Reshaping a nanobody against a thioredoxin domain

A tryptophan sits directly ahead of the Cys-Gly-Pro-Cys motif in our target, a thioredoxin domain-containing protein from Chitinophagia. Its broad ring marks a site built mostly from loops, and our binder is a 113-residue nanobody. Every structure and binding change here is a computational prediction, not an experimental observation.

The target: MDSALNNLKTRFPGNSFLAEMEKGSQQQPEQPASGDSWVGKMVPELSMPDVNGKQVSISSFRGKFVLIDFWASWCGPCRMENPNVVKAFNEFKGKNFTILGVSLDKDRDSWKKAIAQDHLTWSHMSDLKYWNSQAVETFGFQGIPFNVLVDPSGKVIAQELRGEDLDNKLKQVLN

The starting nanobody: QVQLVESGGGLVQPGRSLRLSCAASGYSGIILAMAWYRQAPGKQRELVASIAIGGGIKYADSVKGRFTISRDNGKNTVYLQMNSLKPEDTAVYYCNVKRSKYWGQGTQVTVSS

Predicted complex (target, then binder):
């Protein structure tokens, strides 16, 4: 069952009034209209536990380029892309670049196992809420894999980078 | 952007069944939630049923017990099994991705003797 709040919002992003009531006094950067791009906008904040329960925040990555990669262990296309993400990480991690994995897993053990199996040796966080994750509401994406590339100031400079496009964009901005 | 193609509509007699299909294309990932809506002439578009990855399902009261939404695991295809059809079910049926503002042409269902 969708919550009554979800139904009123058509799953949240269609009614900013309700979203702001829920957030109280905290402000996030303006979310793009549904289907529009994050490119050129300030990345919104998310804070979630890592695999060990320690909180990680997007804002802790200011000063670096960060690829924020939304994925899940149960997402076949995500798992198929992960080798390309690993290649990019290993190639560019010495160039003021890192990756933050944000998982839409519900089961912590499946999440940890996939990180190990796919060699995703960067920072990861999840609220373990599957399709109800705060990440889905905050970023407004309709499916995964999804990503944003964020510059050191917190501005989104690219999104939805996959395969060769990921490598090419990182070469462009980091070389 | 996801593109949606509905199929399976037609003209049927009251009490009969139809099965609608919706295939998503233009996205190689997994879509988190999909839904069926319908719009009868002169009426507003209304939610009929929704399904999320991982199984969250919701139905409009007018179709509970008669319609079943399902989703093909690992694919972005959603189905609507419509049993015990009534003339009041006559409408154009659309599928949609949650948070999408774009609509396809839909598929016509006409229930008439």
């Amino acid at each position: 069952m969708d919550s009554a709040l979800n139904n009123l919002k058509t799953r949240f992003p269609g009614n900013s009034f309700l979203a702001e009531m829920e957030k109280g006094s905290q402000q996030q950067p303006e979310q793009p209209a549904s289907g529009d791009s994050w490119v050129g906008k300030m990345v919104p904040e998310l804070s979630m536990p890592d695999v060990n329960g320690k909180q990680v925040s997007i804002s802790s990555f200011r000063g670096k380029f960060v690829l924020i990669d939304f994925w899940a262990s149960w997402c076949g296309p995500c798992r198929m892309e992960n080798p390309n993400v690993v290649k990019a990480f290993n190639e560019f991690k010495g160039k003021n670049f890192t990756i933050l994995g944000v998982s839409l897993d519900k089961d912590r053990d499946s999440w940890k196992k996939a990180i190990a199996q796919d060699h995703l040796t960067w920072s990861h966080m999840s609220d373990l809420k599957y399709w109800n994750s705060q990440a889905v509401e905050t970023f407004g994406f309709q499916g995964i894999p999804f990503n944003v590339l964020v510059d050191p100031s917190g501005k989104v400079i690219a999104q939805e980078l996959r395969g060769e496009d990921l490598d090419n964009k990182l070469k462009q901005v980091l070389n | 952007q996801v593109q949606l193609v509905e199929s399976g509509g037609g003209l049927v007699q009251p009490g009969r069944s139809l099965r609608l299909s919706c295939a998503a294309s233009g996205y190689s990932g997994i879509i988190l939630a999909m839904a069926w809506y319908r719009q009868a002439p002169g009426k507003q578009r209304e939610l009929v049923a929704s399904i999320a990855i991982g199984g969250g399902i919701k139905y409009a009261d007018s179709v509970k017990g008669r319609f079943t939404i399902s989703r093909d695991n690992g694919k972005n295809t959603v189905y609507l099994q419509m049993n015990s059809l009534k003339p009041e079910d006559t409408a154009v049926y659309y599928c949609n991705v949650k948070r999408s503002k774009y609509w396809g042409q839909g598929t016509q269902v006409t229930v008439s003797s």

Numbering runs sequentially along each chain, with no antibody scheme. That tryptophan is the target's Trp74. At the outset, the nanobody's CDR1 lies along target residues 141 to 145, CDR2 meets Trp74 and Trp131, and CDR3 reaches Gln142. We compare each candidate with the working design, the best so far. Substitutions are always in the nanobody, and the residues they contact are the target's.

1. With Gly29Glu/Lys58Ser, predicted affinity decreases. In CDR1, glutamate presses against Gly143 and Ile144, where glycine only grazed the surface. The nanobody shifts, and its Tyr27 loses hydrogen bonds to the backbone of those same residues, which suggests crowding. Position 58, in CDR2, has no lasting contact either way.

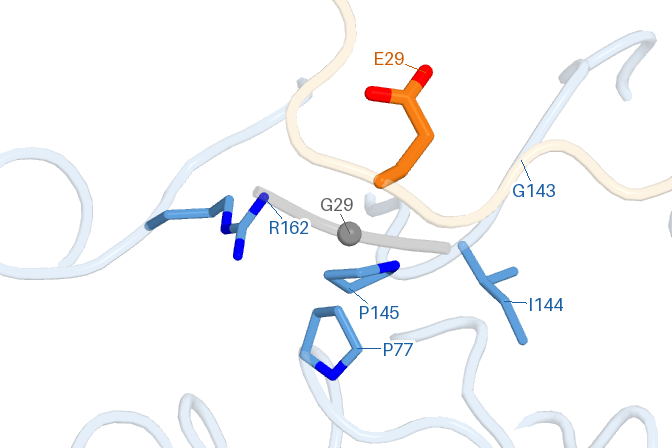
Gly29Glu near the target's Gly143, Ile144 and Pro145, with the old side chain gray, the new one orange and target residues blue. Dashes in these pictures mark polar contacts in a single prediction; the discussion ignores those that don't recur across predictions.

2. Ser50Gln/Arg99Glu is computed to be strongly unfavorable. Ser50, in CDR2, has no regular partner, while Arg99, in CDR3, rests on Gly140 and makes a backbone hydrogen bond with Ser34. The candidate has no reliable bound structure, so we cannot tell whether added bulk or reversed charge is responsible.

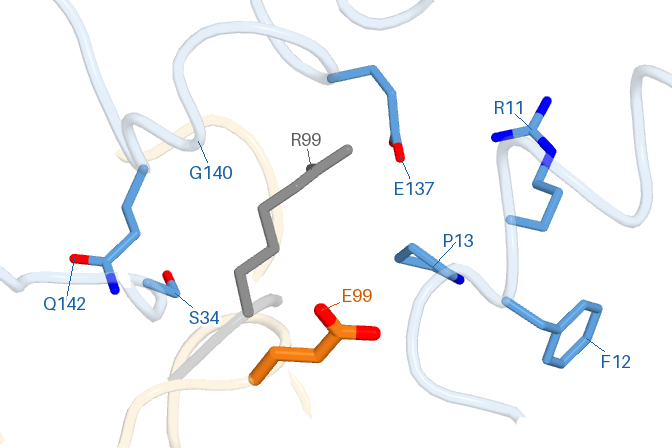
Arg99Glu with the target's Ser34, Glu137, Gly140 and Gln142.

3. Tyr27Thr/Ile53Val leaves predicted affinity about the same. In CDR1, the short threonine gives up tyrosine's hydrogen bonds to the backbone of target residues 143 to 145. In CDR2, valine stays against Trp74 and adds a backbone hydrogen bond with Trp131. A loss and a gain may cancel, or both may be small. We keep the starting design.

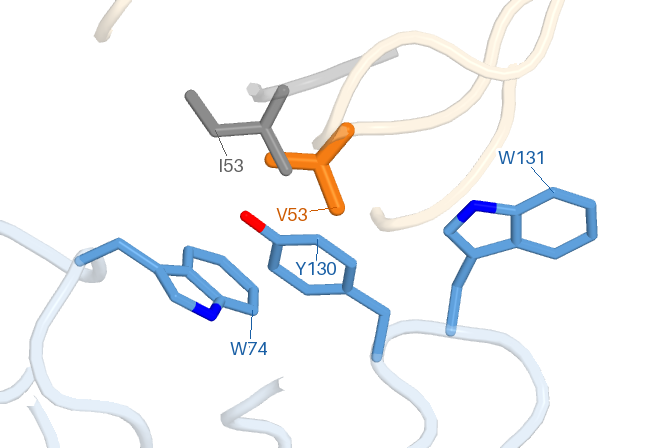
Ile53Val beside the target's Trp74, Tyr130 and Trp131.

4. Arg99Leu/Ser100Asp is expected to reduce affinity. Leucine still lies against Gly140, but the nanobody moves and the backbone hydrogen bond with Ser34 disappears. Aspartate loses serine's faint contact with Ser34 and Gln142. CDR3 seems to loosen its hold, though the pair also makes the loop more negative.

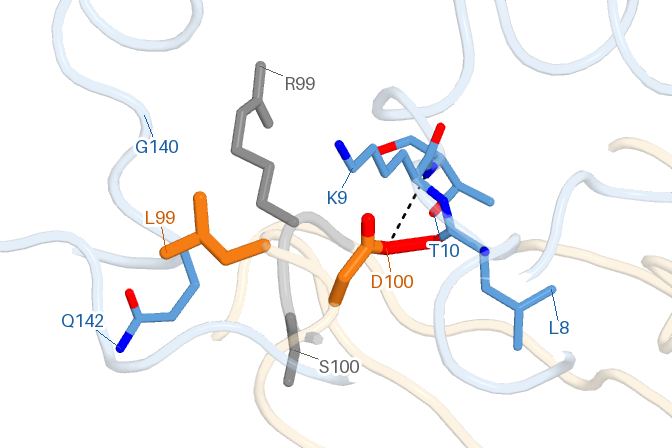
Arg99Leu/Ser100Asp near the target's Gly140 and Gln142, with the old binder overlaid on the new pose.

5. The Arg99Tyr/Lys101Asn candidate is predicted to bind more weakly. Tyrosine lies against Trp131 and makes backbone hydrogen bonds with Ser34 and Gln142. Asparagine also bonds with Ser34, where lysine had no steady partner. This richer interface does not explain the result, although we again remove positive charge from CDR3.

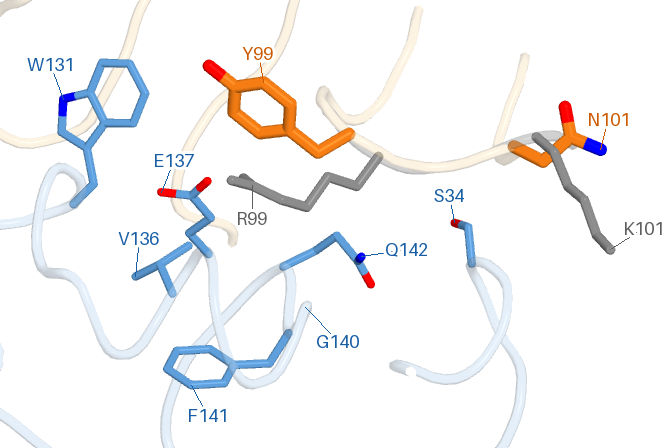
Arg99Tyr/Lys101Asn with the target's Ser34, Trp131 and Gln142.

6. For Gly29Tyr/Leu32Tyr, predicted affinity decreases sharply. The original Leu32, in CDR1, nestles among Leu104, Val136, Phe141, Gln142 and Gly143, and pairs backbone to backbone with Gln142. No dependable pose emerges with the tyrosines. Either ring could be too large, and a hydroxyl may suit that mostly nonpolar pocket poorly.

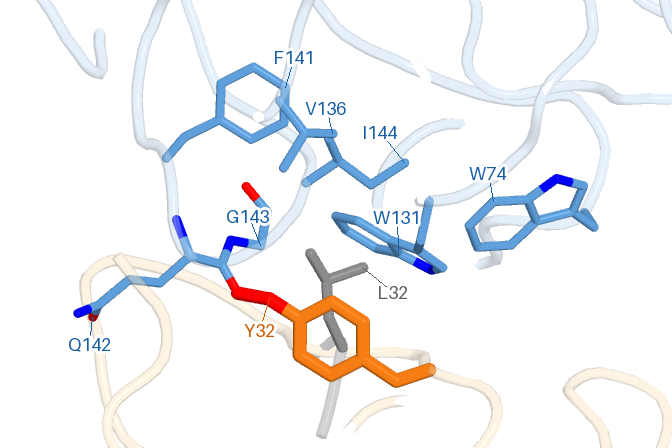
Leu32Tyr among the target's Val136, Phe141, Gln142 and Gly143.

7. Lys98Val is expected to enhance affinity. This CDR3 lysine only brushes Gln142, whereas valine settles against Trp131. The nanobody adjusts, bringing its Ser100 onto Gln142. The gain belongs to this one substitution, probably because a compact hydrocarbon suits the tryptophan ring better than a flexible, charged chain. This becomes the working design.

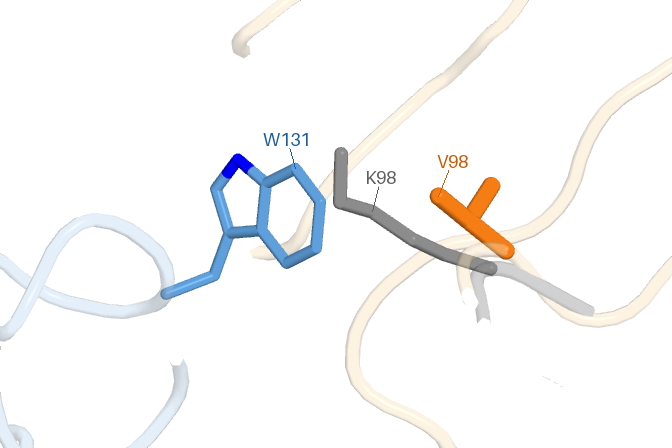
Lys98Val beside the target's Trp131, with the old binder overlaid on the new pose.

8. Leu32Met/Ser100Thr is inferior by the score. Methionine retains the backbone pairing with Gln142 and contact with Trp131, but lets go of Leu104, Val136 and Phe141. Threonine meets Gln142 as serine did, while the nanobody's Arg99 loses the backbone hydrogen bond it now has there. Leucine's branched shape seems to fit the pocket better.

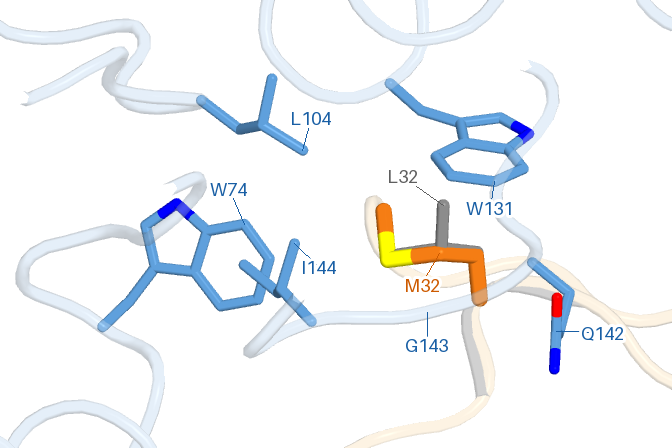
Leu32Met with the target's Leu104, Trp131 and Gln142, the old binder overlaid on the new pose.

9. Tyr27Glu/Ala33Trp is computed to be highly unfavorable. Glutamate gains a salt bridge with Arg162 but surrenders tyrosine's packing and hydrogen bond at Gly143. Tryptophan contacts Trp131, which alanine now reaches anyway. Since losing Tyr27 was tolerated in the third candidate, we might suspect the bulk at 33, but neither change is tested alone.

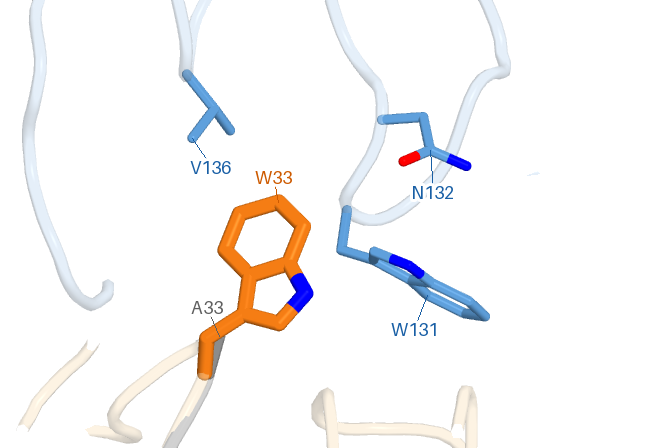
Ala33Trp near the target's Trp131, Asn132 and Val136.

10. With Gly29Leu/Ile53Thr, the nanobody is predicted to bind far more weakly. There is no trustworthy complex to inspect. Leucine would need room near Pro77, Ile144 and Pro145, and threonine would put a hydroxyl where isoleucine offers Trp74 only hydrocarbon. Either could contribute.

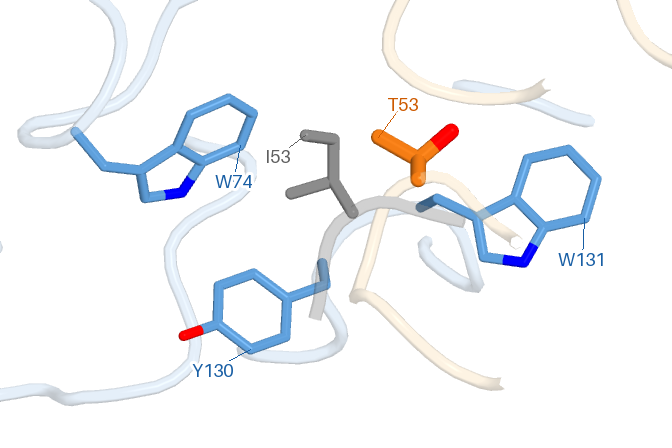
Ile53Thr near the target's Trp74, Tyr130 and Trp131, with the variant overlaid on the earlier design's pose.

11. With Ile53Val/Gly56Asp, predicted affinity increases. Valine touches both Trp74 and Trp131, where isoleucine reached only Trp74. Aspartate brings a previously idle CDR2 position into light contact with Trp131 and Asn132. The shorter side chain at 53 may let the loop sit closer, but we cannot divide the credit. Both substitutions join the working design.

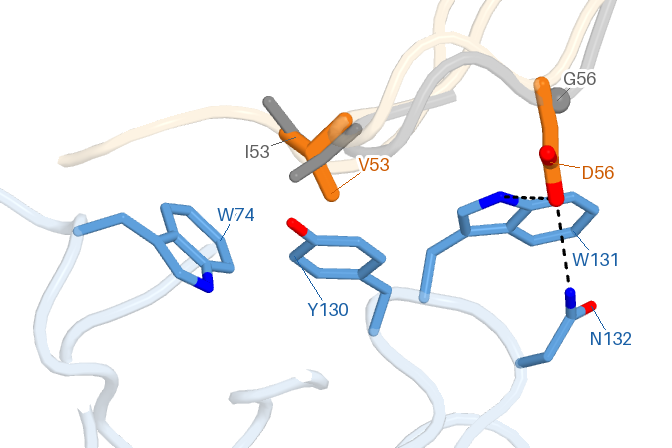
Ile53Val/Gly56Asp with the target's Trp74, Trp131 and Asn132.

12. Gly29Ile/Gly54Asn is expected to reduce affinity greatly. Gly29 skims Pro77, Ile144, Pro145 and Arg162, and Gly54, in CDR2, skims Tyr130. The candidate cannot be placed with confidence. Glycine permits close approach and unusual backbone angles, and either loop may depend on that.

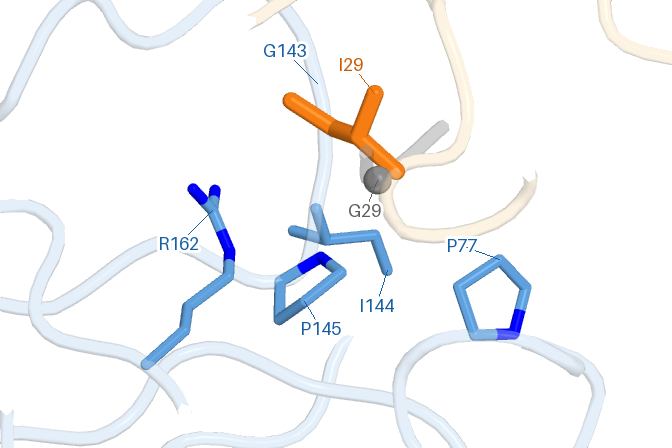
Gly29Ile beside the target's Pro77, Ile144, Pro145 and Arg162.

13. Ile30Leu/Leu32Arg is far inferior by the score. Leucine at 30 keeps Trp74 but loses Pro77. Arginine leaves Leu104, Val136 and Phe141, as we might expect of a charge at a nonpolar pocket. The backbone bonds with Ile144 and Gln142 survive, yet the nanobody's Ala52 and Val53 come off Trp131, and its Val97 comes off Gln142.

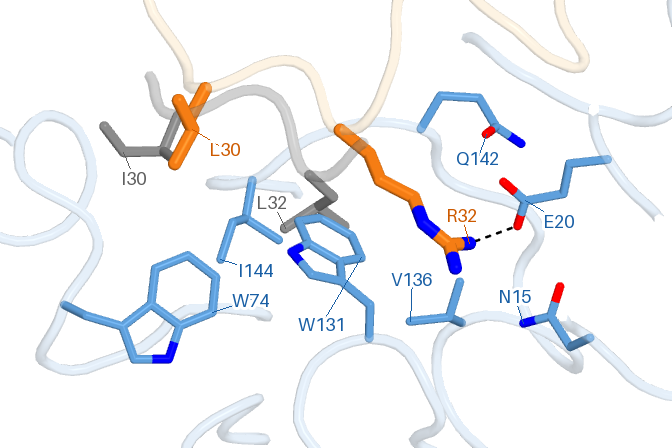
Ile30Leu/Leu32Arg with the target's Trp74, Trp131, Val136, Gln142 and Ile144.

14. The Ser28Tyr/Gly55Asp candidate is predicted to bind more tightly. In CDR1, serine's hydrogen bond with Arg162 gives way to glancing contact with Pro145 and Arg162. Position 55, in CDR2, has no steady partner before or after. These contacts do not account for the gain, though a shift that brings the nanobody's Val53 onto Tyr130 may help. We carry both substitutions forward.

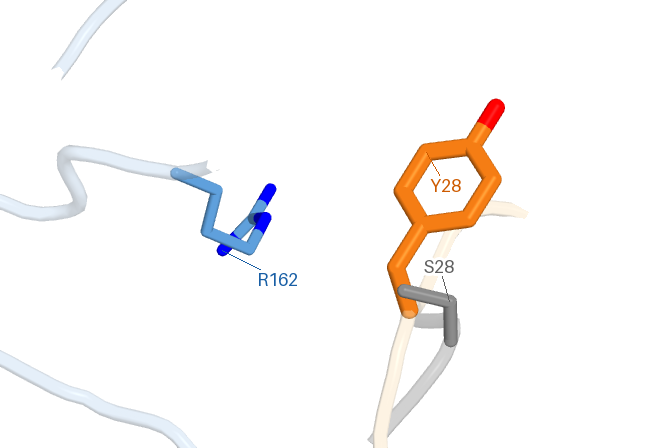
Ser28Tyr beside the target's Arg162.

15. For Ile30His/Leu32Phe, predicted affinity decreases steeply. Histidine keeps the backbone bond with Ile144 but abandons isoleucine's packing on Trp74, Cys75 and Pro77. Phenylalanine retains leucine's partners and adds Trp74 and Ile144. The lost packing at 30 is a plausible cause, but the ring at 32 may also overfill its pocket.

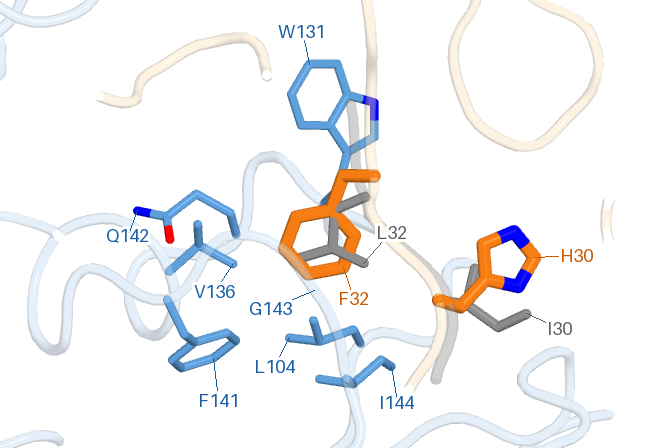
Ile30His/Leu32Phe with the target's Leu104, Trp131, Phe141 and Ile144.

16. Gly29Val is computed to be strongly unfavorable. Valine presses on Gly143, Ile144 and Pro145, but the nanobody's Tyr27 loses Gly143 and its Ile30 loses Trp74. A new contact between its Arg99 and Phe17 does not compensate. Here position 29 changes alone, and we infer that a side chain dislodges CDR1, consistent with every other replacement of this glycine.

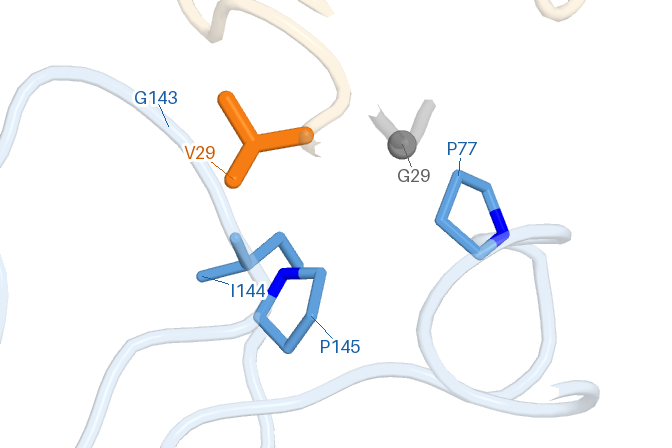
Gly29Val against the target's Pro77, Gly143, Ile144 and Pro145.

The best design overall is the fourteenth candidate, carrying Ser28Tyr/Ile53Val/Gly55Asp/Gly56Asp/Lys98Val. It has a confidently modelled interface and is predicted to bind far more tightly than the start.

Its sequence: QVQLVESGGGLVQPGRSLRLSCAASGYYGIILAMAWYRQAPGKQRELVASIAVGDDIKYADSVKGRFTISRDNGKNTVYLQMNSLKPEDTAVYYCNVVRSKYWGQGTQVTVSS

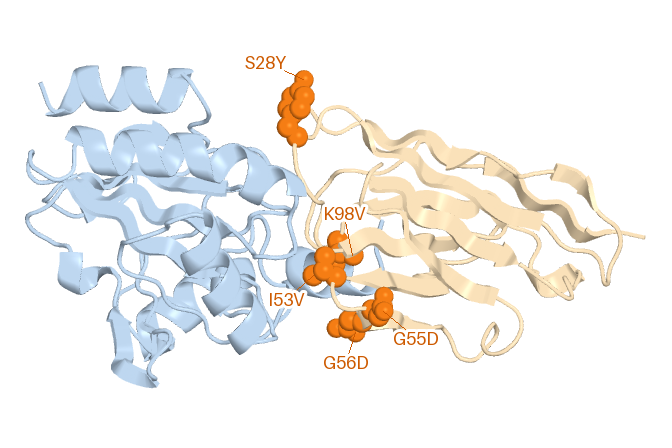
The final complex, with the target pale blue, the nanobody pale orange and the side chains that differ from the start as orange spheres.

So what does this target want? The predictions favor a CDR1 that pairs with the target backbone at Gln142 and Ile144. That loop does best with glycine at 29, isoleucine at 30 against Trp74, Cys75 and Pro77, and leucine at 32 in the pocket of Leu104, Val136 and Phe141. The nanobody's Tyr27 bonds with Gly143, though it may be dispensable.

Around the target's Trp131, they favor compact nonpolar side chains: alanine at 33 and 52, and valine at 53 and 98, with the clearest evidence at 98. The nanobody's Asp56 adds a hydrogen bond with Asn132, while its Val97, Arg99 and Ser100 hold Gln142.

They argue against any side chain tried at 29 and, less firmly because the changes came in pairs, against replacing Ile30, Leu32 or Arg99, or adding bulk at 33. In these models, a new contact is seldom worth dislodging CDR1.